# Substitutions in a nanobody designed against bacterial archease

Target, the bacterial protein archease: MMKKKYEFINHTADVGIKVWGESLESLFENAAYSMFDILTELDKVKVKESLGVEIEGERTDELLADWLRNLLYKFNGEGYLLREFNIEKISKKGLKAKVGGEKLDLSRHTLRTEIKAVTYHGLEVKKTGQGYEAQIIFDI

Starting nanobody, numbered sequentially along the chain: QLQLVESGGGLVQAGGSLRLSCTASGSTYNMGWFRQGPGKEREFVAYILSGSGRTYYADSVKGRFTISRDNAKNTLYLQMNSLKSEDTAVYYCAAQPGILSSDYVWGKGTRVTVSS

Folding the sequences together gives this model.
């Protein structure tokens, strides 16, 4: 069984989540998974293509937001539904990753919650006893 | 319980036009049109997002079909132009009843037959 990757938090006009990971890499991977699980029924998404992602940045919380914004654009701008997320490296200069999924096919996929933007509201990456957590607020 | 009622189906000659309507009995978020041709699985036709109004179309209907909605009338439309025989199907309205729902509510469908 997969461990819980996220849970919803209460907000009036937006969708918020709290995400966990044992490492920064898994936190970023779980955050991406969570965003796409809000967008669609991820169980119906197959991994047919792989895409490389490189993002510059020093601050971890800004890098997390930029990571999610990059992936959100792959859906909103290019039509990709993504379900595999492999962070290859996170450093003081940024991140490098591979992501996998397929083009949107509404004959097989269901779009659920539209996400307009990843916001800065309440955005924070915290180190915890055995890992990391973050709060993310999506503008819908 | 949310109910969807389609109308506007009928018999039309190839090259003709038809406008489908779908009236919802309650609140909806994203809405769309699907169709099922004879002996085929149900397939996506068009979808419109509640927030942005962004639209999506199956490749087979792009440029010929236009999805729209009138929020004041709680009604979804499908304008179908340049109809082809392969557009013959039962057309179903679908709506997401809640913002986080993964299930659609479906109408009973309206039949469109395109003669050559």
């Amino acid at each position: 069984m997969m461990k819980k990757k996220y849970e919803f938090i209460n907000h009036t006009a937006d969708v918020g989540i709290k995400v966990w990971g044992e490492s920064l890499e898994s936190l970023f991977e779980n955050a991406a998974y969570s965003m796409f699980d809000i967008l669609t029924e991820l169980d119906k998404v197959k991994v047919k293509e792989s895409l490389g992602v490189e993002i510059e940045g020093e601050r971890t919380d800004e890098l997390l937001a930029d990571w999610l914004r990059n992936l959100l654009y792959k859906f909103n701008g290019e039509g990709y539904l993504l379900r595999e997320f492999n962070i290859e490296k996170i450093s003081k200069k940024g991140l490098k990753a591979k992501v996998g999924g397929e083009k949107l096919d509404l004959s097989r996929h269901t779009l659920r919650t539209e996400i307009k933007a990843v916001t800065y509201h309440g955005l924070e990456v915290k180190k915890t006893g055995q890992g990391y957590e973050a709060q993310i607020i999506f503008d819908i | 319980q949310l109910q969807l009622v389609e109308s506007g189906g009928g018999l039309v000659q190839a090259g003709g036009s038809l406008r489908l309507s779908c009236t919802a009995s309650g609140s909806t978020y994203n809405m769309g049109w699907f169709r099922q041709g004879p002996g085929k699985e149900r397939e996506f036709v068009a979808y419109i997002l509640s927030g942005s109004g962004r639209t999506y179309y199956a490749d087979s209907v792009k440029g010929r079909f236009t999805i729209s909605r009138d929020n004041a009338k709680n009604t979804l439309y499908l304008q179908m132009n340049s109809l082809k025989s392969e557009d013959t199907a039962v057309y179903y309205c679908a709506a997401q009843p809640g913002i986080l729902s993964s299930d659609y509510v479906w109408g009973k469908g309206t039949r469109v037959t395109v003669s050559s």

All structures and binding effects described here come from computation rather than experiment.

## Design 1: Y56H and S101G

Binder Tyr56, flanking CDR2, rests against target loop residues Leu104, Leu106 and Leu111, while Ser101 in CDR3 grazes target Arg112. Substituting both is predicted to be strongly deleterious relative to the starting nanobody. No reliable bound arrangement emerges. The smaller, more polar histidine may cover the leucines poorly, and glycine may loosen CDR3.

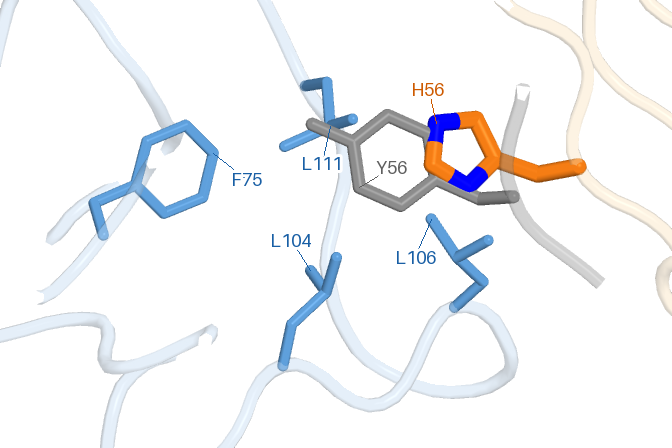
Y56H beside target Phe75, Leu104, Leu106 and Leu111, with the old side chain in gray, the new one in orange and target residues in blue. Throughout, dashed lines are the polar contacts of just the one model drawn; some don't hold up in repeat predictions, and the text doesn't count them.

## Design 2: N30E and Q96Y

Binder Asn30 in CDR1 and Gln96 in CDR3 both hydrogen-bond to the backbone of target Arg112, and Gln96 also packs against that residue. The design underperforms by a wide margin in silico and cannot be placed with confidence. Glutamate lacks the amide's hydrogen-bond donor and tyrosine may be too bulky, so either could be responsible.

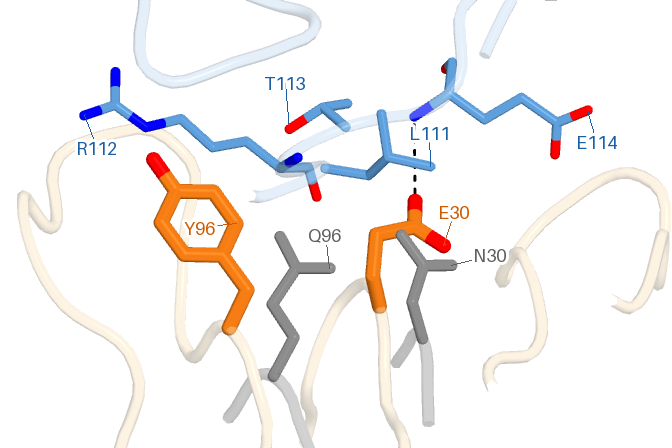
N30E and Q96Y with target Leu111, Arg112, Thr113 and Glu114.

## Design 3: G51Y, S52N and S102T

In the binder's CDR2, Gly51 lightly touches target Glu114 and Lys116, and Ser52 hydrogen-bonds to Glu114 through both backbone and side chain. Binder Ser102 lies against target Arg112. The modelled interaction gets much weaker, leaving no dependable pose. All three residues grow, which may crowd a close fit.

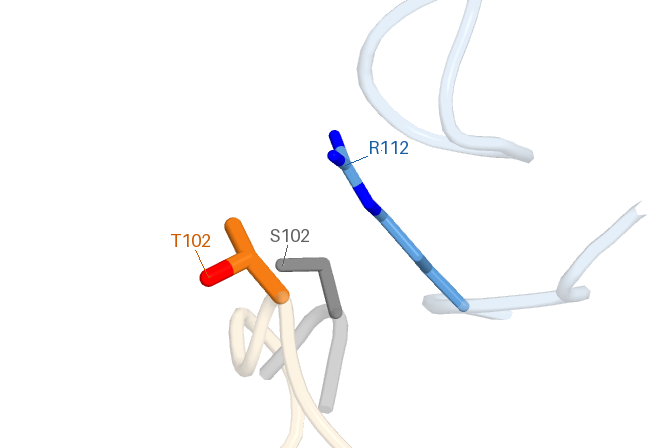
S102T with target Arg112.

## Design 4: N30P and L49K

These substitutions replace binder Asn30, which bonds to the target Arg112 backbone, and CDR2 residue Leu49, which leans on target Glu114. Together they are expected to hurt severely. The bound geometry is uncertain. Proline removes the amide and may distort CDR1, and any attraction between the new lysine and Glu114 appears insufficient to compensate.

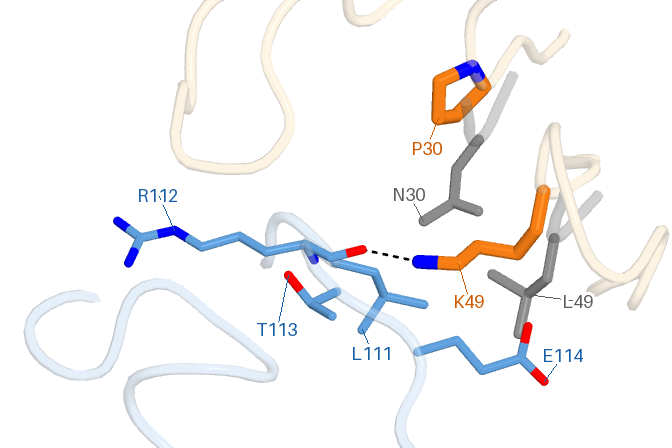
L49K and N30P with target Leu111, Arg112, Thr113 and Glu114.

## Design 5: Y56T and L100D

Binder Tyr56 covers target Leu104, Leu106 and Leu111, and Leu100 in CDR3 meets Phe8 on a target strand. The pair of substitutions is predicted to be highly deleterious. No trustworthy complex results, plausibly because two hydrophobic contacts suffer at once: threonine has little reach, and aspartate brings charge to an aromatic ring.

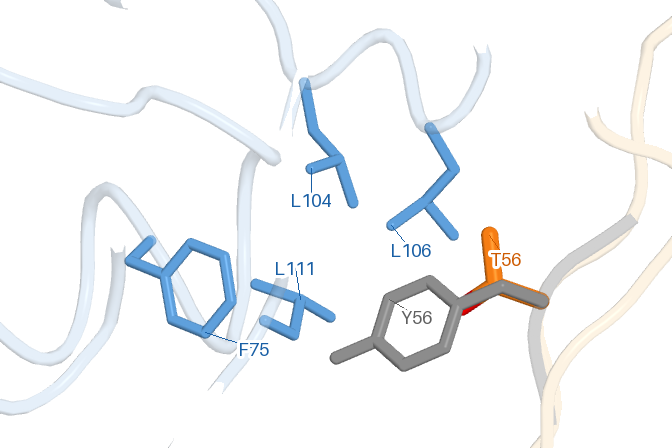
Y56T laid onto the earlier design's pose, with target Phe75, Leu104, Leu106 and Leu111.

## Design 6: Y47D

Just before CDR2, binder Tyr47 packs against target Leu106 and Leu111 and hydrogen-bonds to the Leu111 backbone. This substitution alone makes the modelled interaction far weaker, with no credible placement on the target. A short, charged aspartate probably can neither cover the leucines nor reach the backbone.

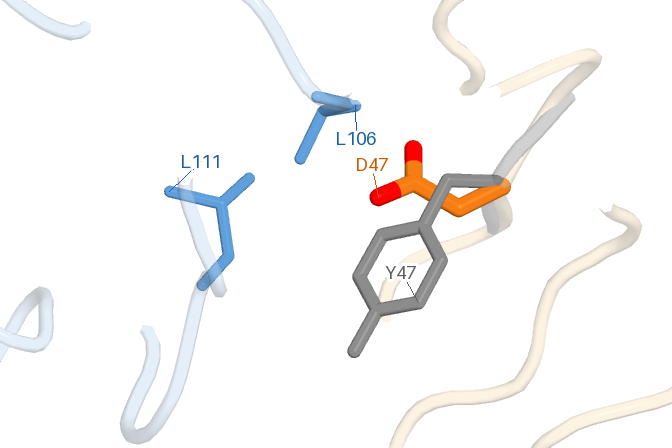
Y47D laid onto the earlier design's pose, with target Leu106 and Leu111.

## Design 7: R54M and L100F

Binder Arg54 in CDR2 hydrogen-bonds to the backbone of Asn76 in a target helix, and binder Leu100 contacts target Phe8. The change is predicted to be neutral, so the starting nanobody remains the running best. Met54 has no stable contact, whereas Phe100 still meets Phe8. This suggests that the Asn76 bond is dispensable and that position 100 accepts another large hydrophobe, although opposing effects could cancel.

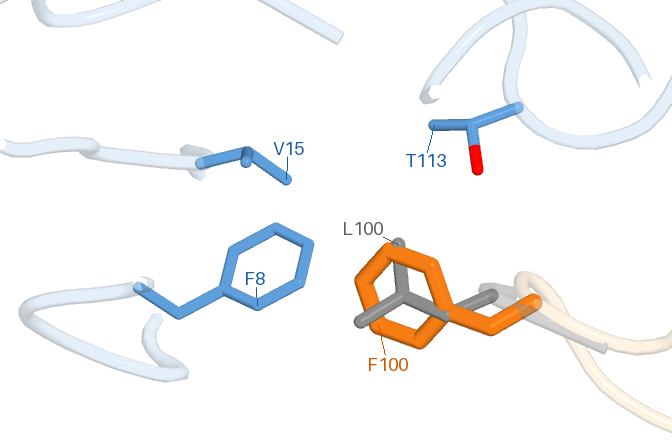
L100F with target Phe8, Val15 and Thr113.

## Design 8: Y29N, S101L and D103G

Binder Tyr29 in CDR1 and Asp103 in CDR3 have no persistent target contact, and Ser101 only brushes target Arg112. The design outperforms the starting nanobody in silico and becomes the running best.

Asn29 hydrogen-bonds to the Arg112 backbone, while Leu101 and Gly103 lightly touch target Arg112 and Glu41, respectively. Binder Gln96 gains a bond to the target Leu111 backbone, and binder Ser102 trades packing against Arg112 for a hydrogen bond. The added bonds may help, as may removing an acid near Glu41, but no single substitution can be credited.

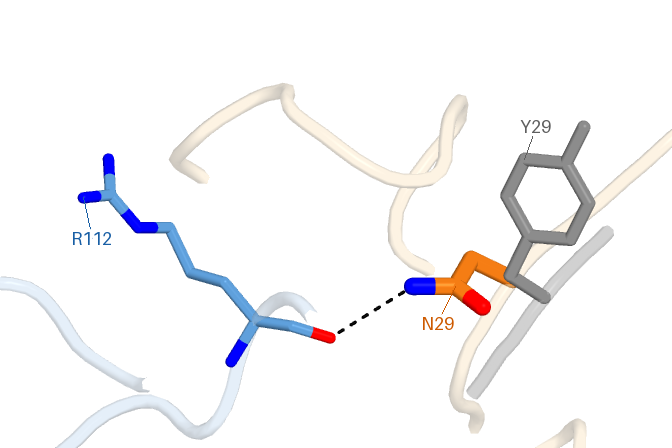
Y29N with target Arg112.

## Design 9: I99A

In the running best, CDR3 residue Ile99 makes only glancing contact with target Thr113 and Ile140. Shortening it is expected to hurt. Ala99 has no lasting contact, binder Asn29 and Ser102 lose their bonds to target Arg112, and Ser102 leaves target Glu41. Binder Tyr47 and Leu101 gain some packing. Such scattered changes suggest an indirect effect on how the loops sit.

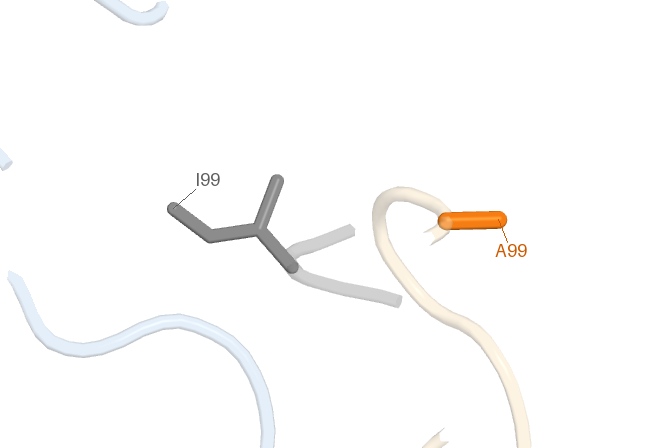
I99A with the old binder laid onto the new pose and no target residue close enough to draw.

## Design 10: Q96V

Binder Gln96, near the base of CDR3, hydrogen-bonds to the target Leu111 backbone. Valine is predicted to be beneficial and is carried forward. Val96 gives up that bond and packs against target Arg112. A compact nonpolar group may suit the arginine's aliphatic stretch better than a flexible amide or the bulky tyrosine of design 2.

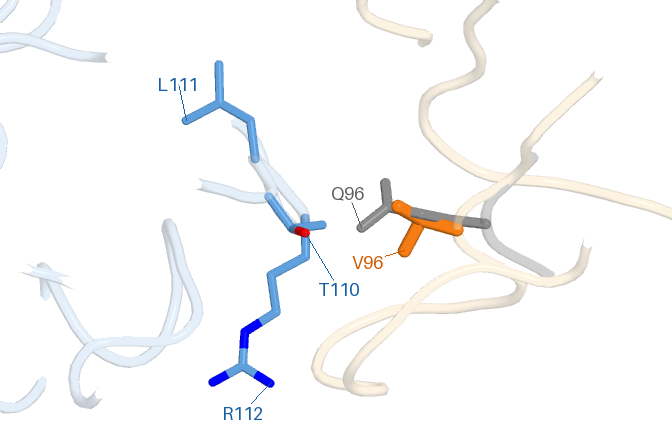
Q96V with target Thr110, Leu111 and Arg112.

## Design 11: I99E

Binder Ile99 now rests on target Thr113. With glutamate, the modelled interaction is essentially unchanged, and the substitution is not kept. Glu99 finds no stable partner. Binder Leu101 gains contacts with target Phe8 and Arg112, perhaps offsetting hydrogen bonds lost by its neighbours Leu100, Ser102 and Gly103. Given the alanine result, side-chain size may matter more here than hydrophobicity.

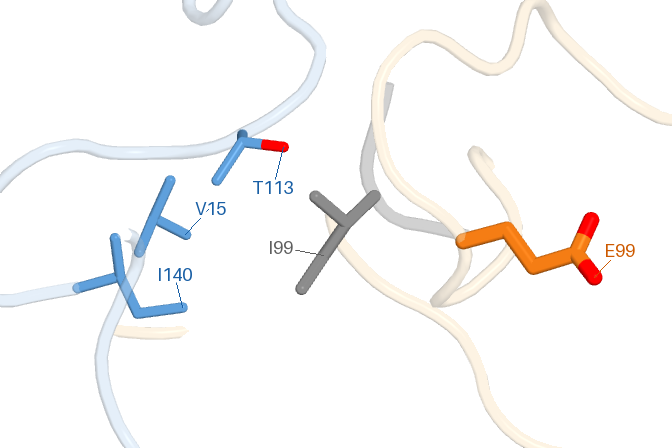
I99E with target Val15, Thr113 and Ile140.

## Design 12: V96Q and G103D

Binder Val96 packs against target Arg112, and the backbone of binder Gly103 hydrogen-bonds to target Glu41. Restoring both starting residues is predicted to be strongly deleterious. Gln96 again bonds to the target Leu111 backbone, but Asp103 makes no steady contact, and binder Tyr104 leaves target Thr110. This agrees with the preference for valine, and repulsion between Asp103 and Glu41 may add to the cost.

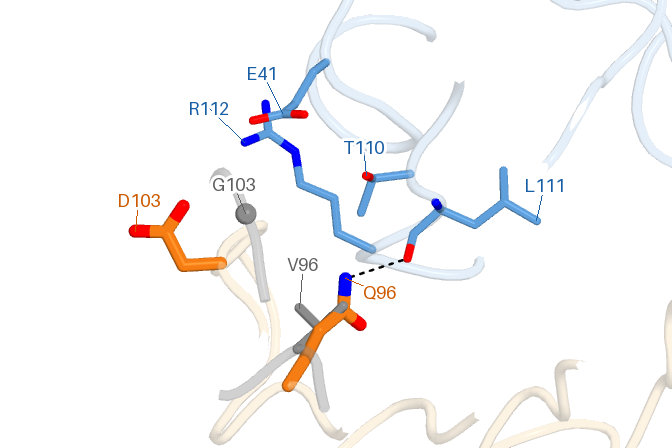
V96Q and G103D with target Glu41, Thr110, Leu111 and Arg112.

## Design 13: Y56F, L100R and Y104E

Binder Tyr56 covers the target's leucine patch, and Tyr104, late in CDR3, lies on target Thr110. Binder Leu100 packs against target Phe8 and Ile38, while its backbone bonds to target Arg112 and Thr113. The design underperforms the running best in silico.

Phe56 loses target Leu111, Arg100 retains only Phe8, and Glu104 adds a hydrogen bond to Thr110. Binder Leu101 gains packing, but Ser102 and Gly103 lose their bonds. Reduced nonpolar contact at positions 56 and 100 is one possible cause.

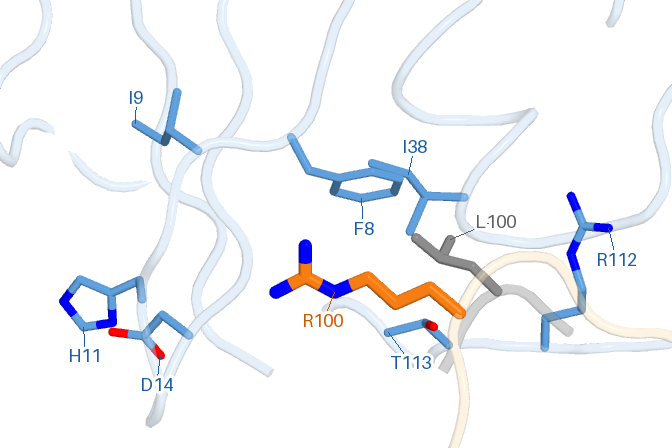
L100R with target residues including Phe8, Ile38, Arg112 and Thr113.

## Design 14: S50R and G98D

Neither binder Ser50 in CDR2 nor Gly98 in CDR3 consistently touches the target. The modelled interaction gets stronger, and both substitutions join the running best.

The new residues also lack stable target contacts, so direct interactions do not explain the gain. Binder Leu101 now packs against target Phe8 and Arg112 and bonds to Arg112 through its backbone, while binder Leu100, Ser102 and Gly103 lose hydrogen bonds. The same rearrangement brings no predicted benefit in design 11.

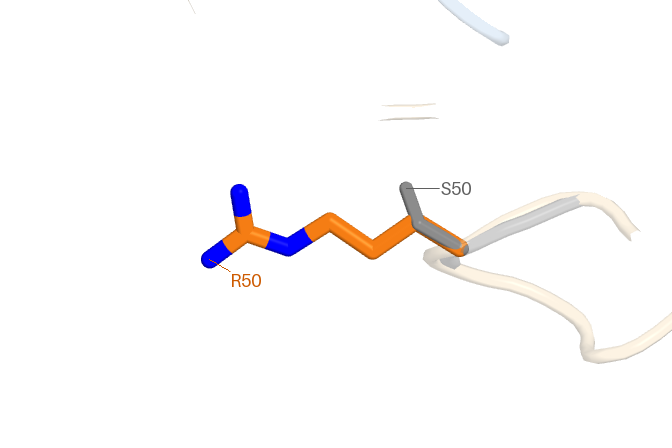
S50R, with no target residue close enough to draw.

## Design 15: I99P and Y104D

Binder Ile99 has no lasting contact at this stage, and Tyr104 rests on target Thr110. These substitutions are expected to hurt greatly. Pro99 gains contacts with target Arg112 and Thr113, and Asp104 bonds to Thr110 but lies close to the like-charged target Glu41. Binder Tyr47, Val96 and Leu100 lose packing against target Leu111, Arg112 and Val15, respectively. Charge repulsion and a stiffened CDR3 could each outweigh the new bonds.

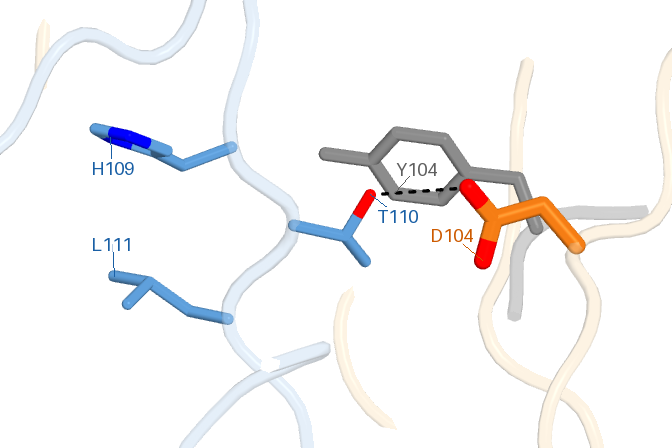
Y104D with target His109, Thr110 and Leu111.

## Design 16: S52R, L101V and Y104Q

Binder Ser52 hydrogen-bonds to target Glu114, Leu101 engages target Phe8 and Arg112, and Tyr104 contacts target Thr110. In silico, the design underperforms markedly.

Arg52 only skims Glu114 despite its opposite charge. Val101 keeps its packing but loses the backbone bond to Arg112, Gln104 stays on Thr110, and binder Tyr47 loses packing against target Leu111. Losing the serine's short-range bonds is a plausible cause, consistent with design 3, although neither design isolates it.

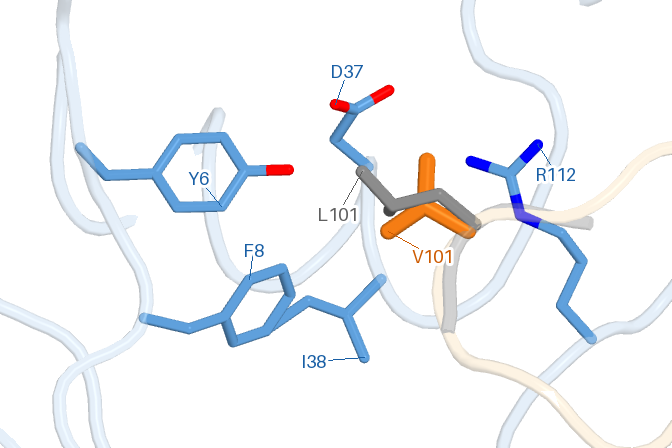
L101V with target Tyr6, Phe8, Asp37, Ile38 and Arg112.

## Design 17: L49N, G103H and Y104L

Binder Leu49 lies against target Leu111 and Glu114, Gly103 grazes target Glu41, and Tyr104 sits on target Thr110. The combination is predicted to be neutral and is not carried forward.

Asn49 loses Leu111 but hydrogen-bonds to Glu114, His103 bonds to and packs against Glu41, and Leu104 keeps Thr110. Binder Asn29 also regains its bond to the target Arg112 backbone. The new polar contacts may only repay the cost of shedding water and losing nonpolar contact.

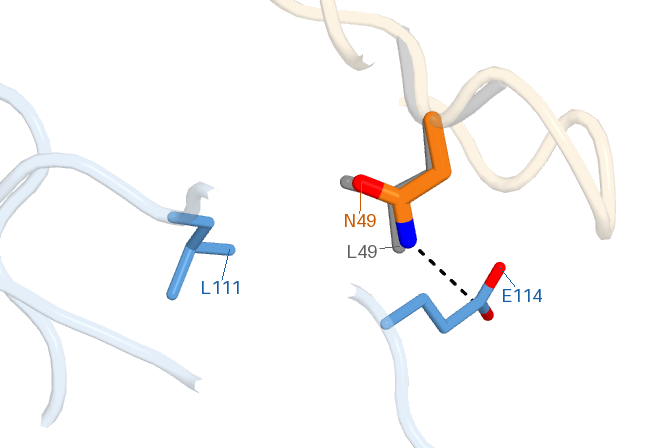
L49N with target Leu111 and Glu114.

## Design 18: N30Q and Y104K

Binder Asn30 hydrogen-bonds to the backbone of target Leu111 and Arg112, and binder Tyr104 packs against target Thr110. The substitutions are expected neither to help nor to hurt, and the running best stands.

Gln30 loses the Leu111 bond but both bonds to and packs against Arg112. Lys104 retains packing and adds a bond to Thr110, while binder Leu100 leaves target Thr113. An amide at position 30 and a long side chain at 104 seem to preserve the main interactions.

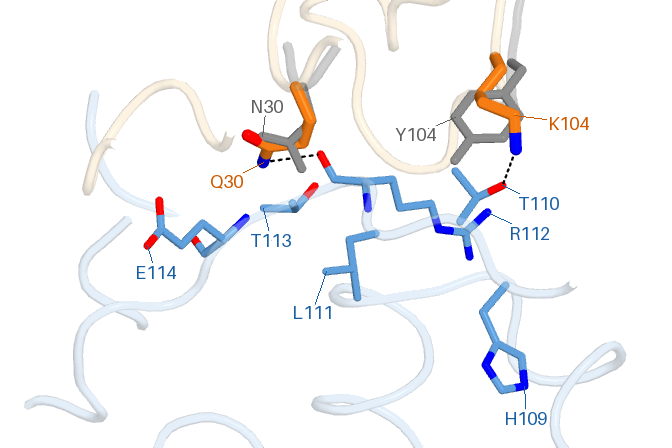
N30Q and Y104K with target residues His109 through Glu114.

## The resulting nanobody

Design 14 is the best overall, carrying Y29N, S50R, Q96V, G98D, S101L and D103G. It far outperforms the starting nanobody in silico, and its interface is predicted with confidence.

Its sequence is: QLQLVESGGGLVQAGGSLRLSCTASGSTNNMGWFRQGPGKEREFVAYILRGSGRTYYADSVKGRFTISRDNAKNTLYLQMNSLKSEDTAVYYCAAVPDILLSGYVWGKGTRVTVSS

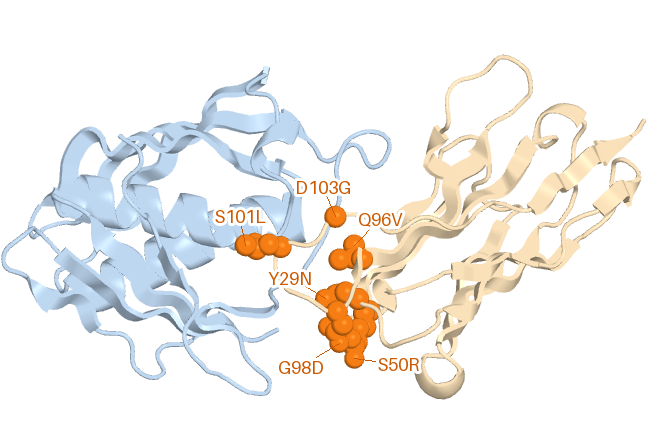
The whole final complex, with the target in pale blue, the binder in pale orange and side chains that differ from the start as orange spheres.

## What the predictions favor against archease

The predictions favor a binder that follows the target loop from Leu104 to Glu114, covering its nonpolar side chains and hydrogen-bonding to its backbone. Binder Phe44, Tyr47 and Tyr56 supply aromatic cover for the leucine patch, with the clearest evidence for Tyr47. An amide at binder position 30 suits the target backbone at Arg112, and serine at 52 suits target Glu114.

In CDR3, the favored pattern is compact valine at 96 against target Arg112, large hydrophobes at 100 and 101 against target Phe8, and a non-acidic residue at 103 near target Glu41. Binder Arg50 and Asp98 are favored as a pair, for unclear reasons. Positions 49, 54 and 104 tolerate some variation, and extra hydrogen bonds do not reliably improve the prediction.

Aspartate at binder position 47 and alanine at 99 are each disfavored alone. Evidence from combined substitutions also argues against charge at 100, acids at 103 or 104, larger residues at 52, smaller ones at 56, and proline at 30 or 99.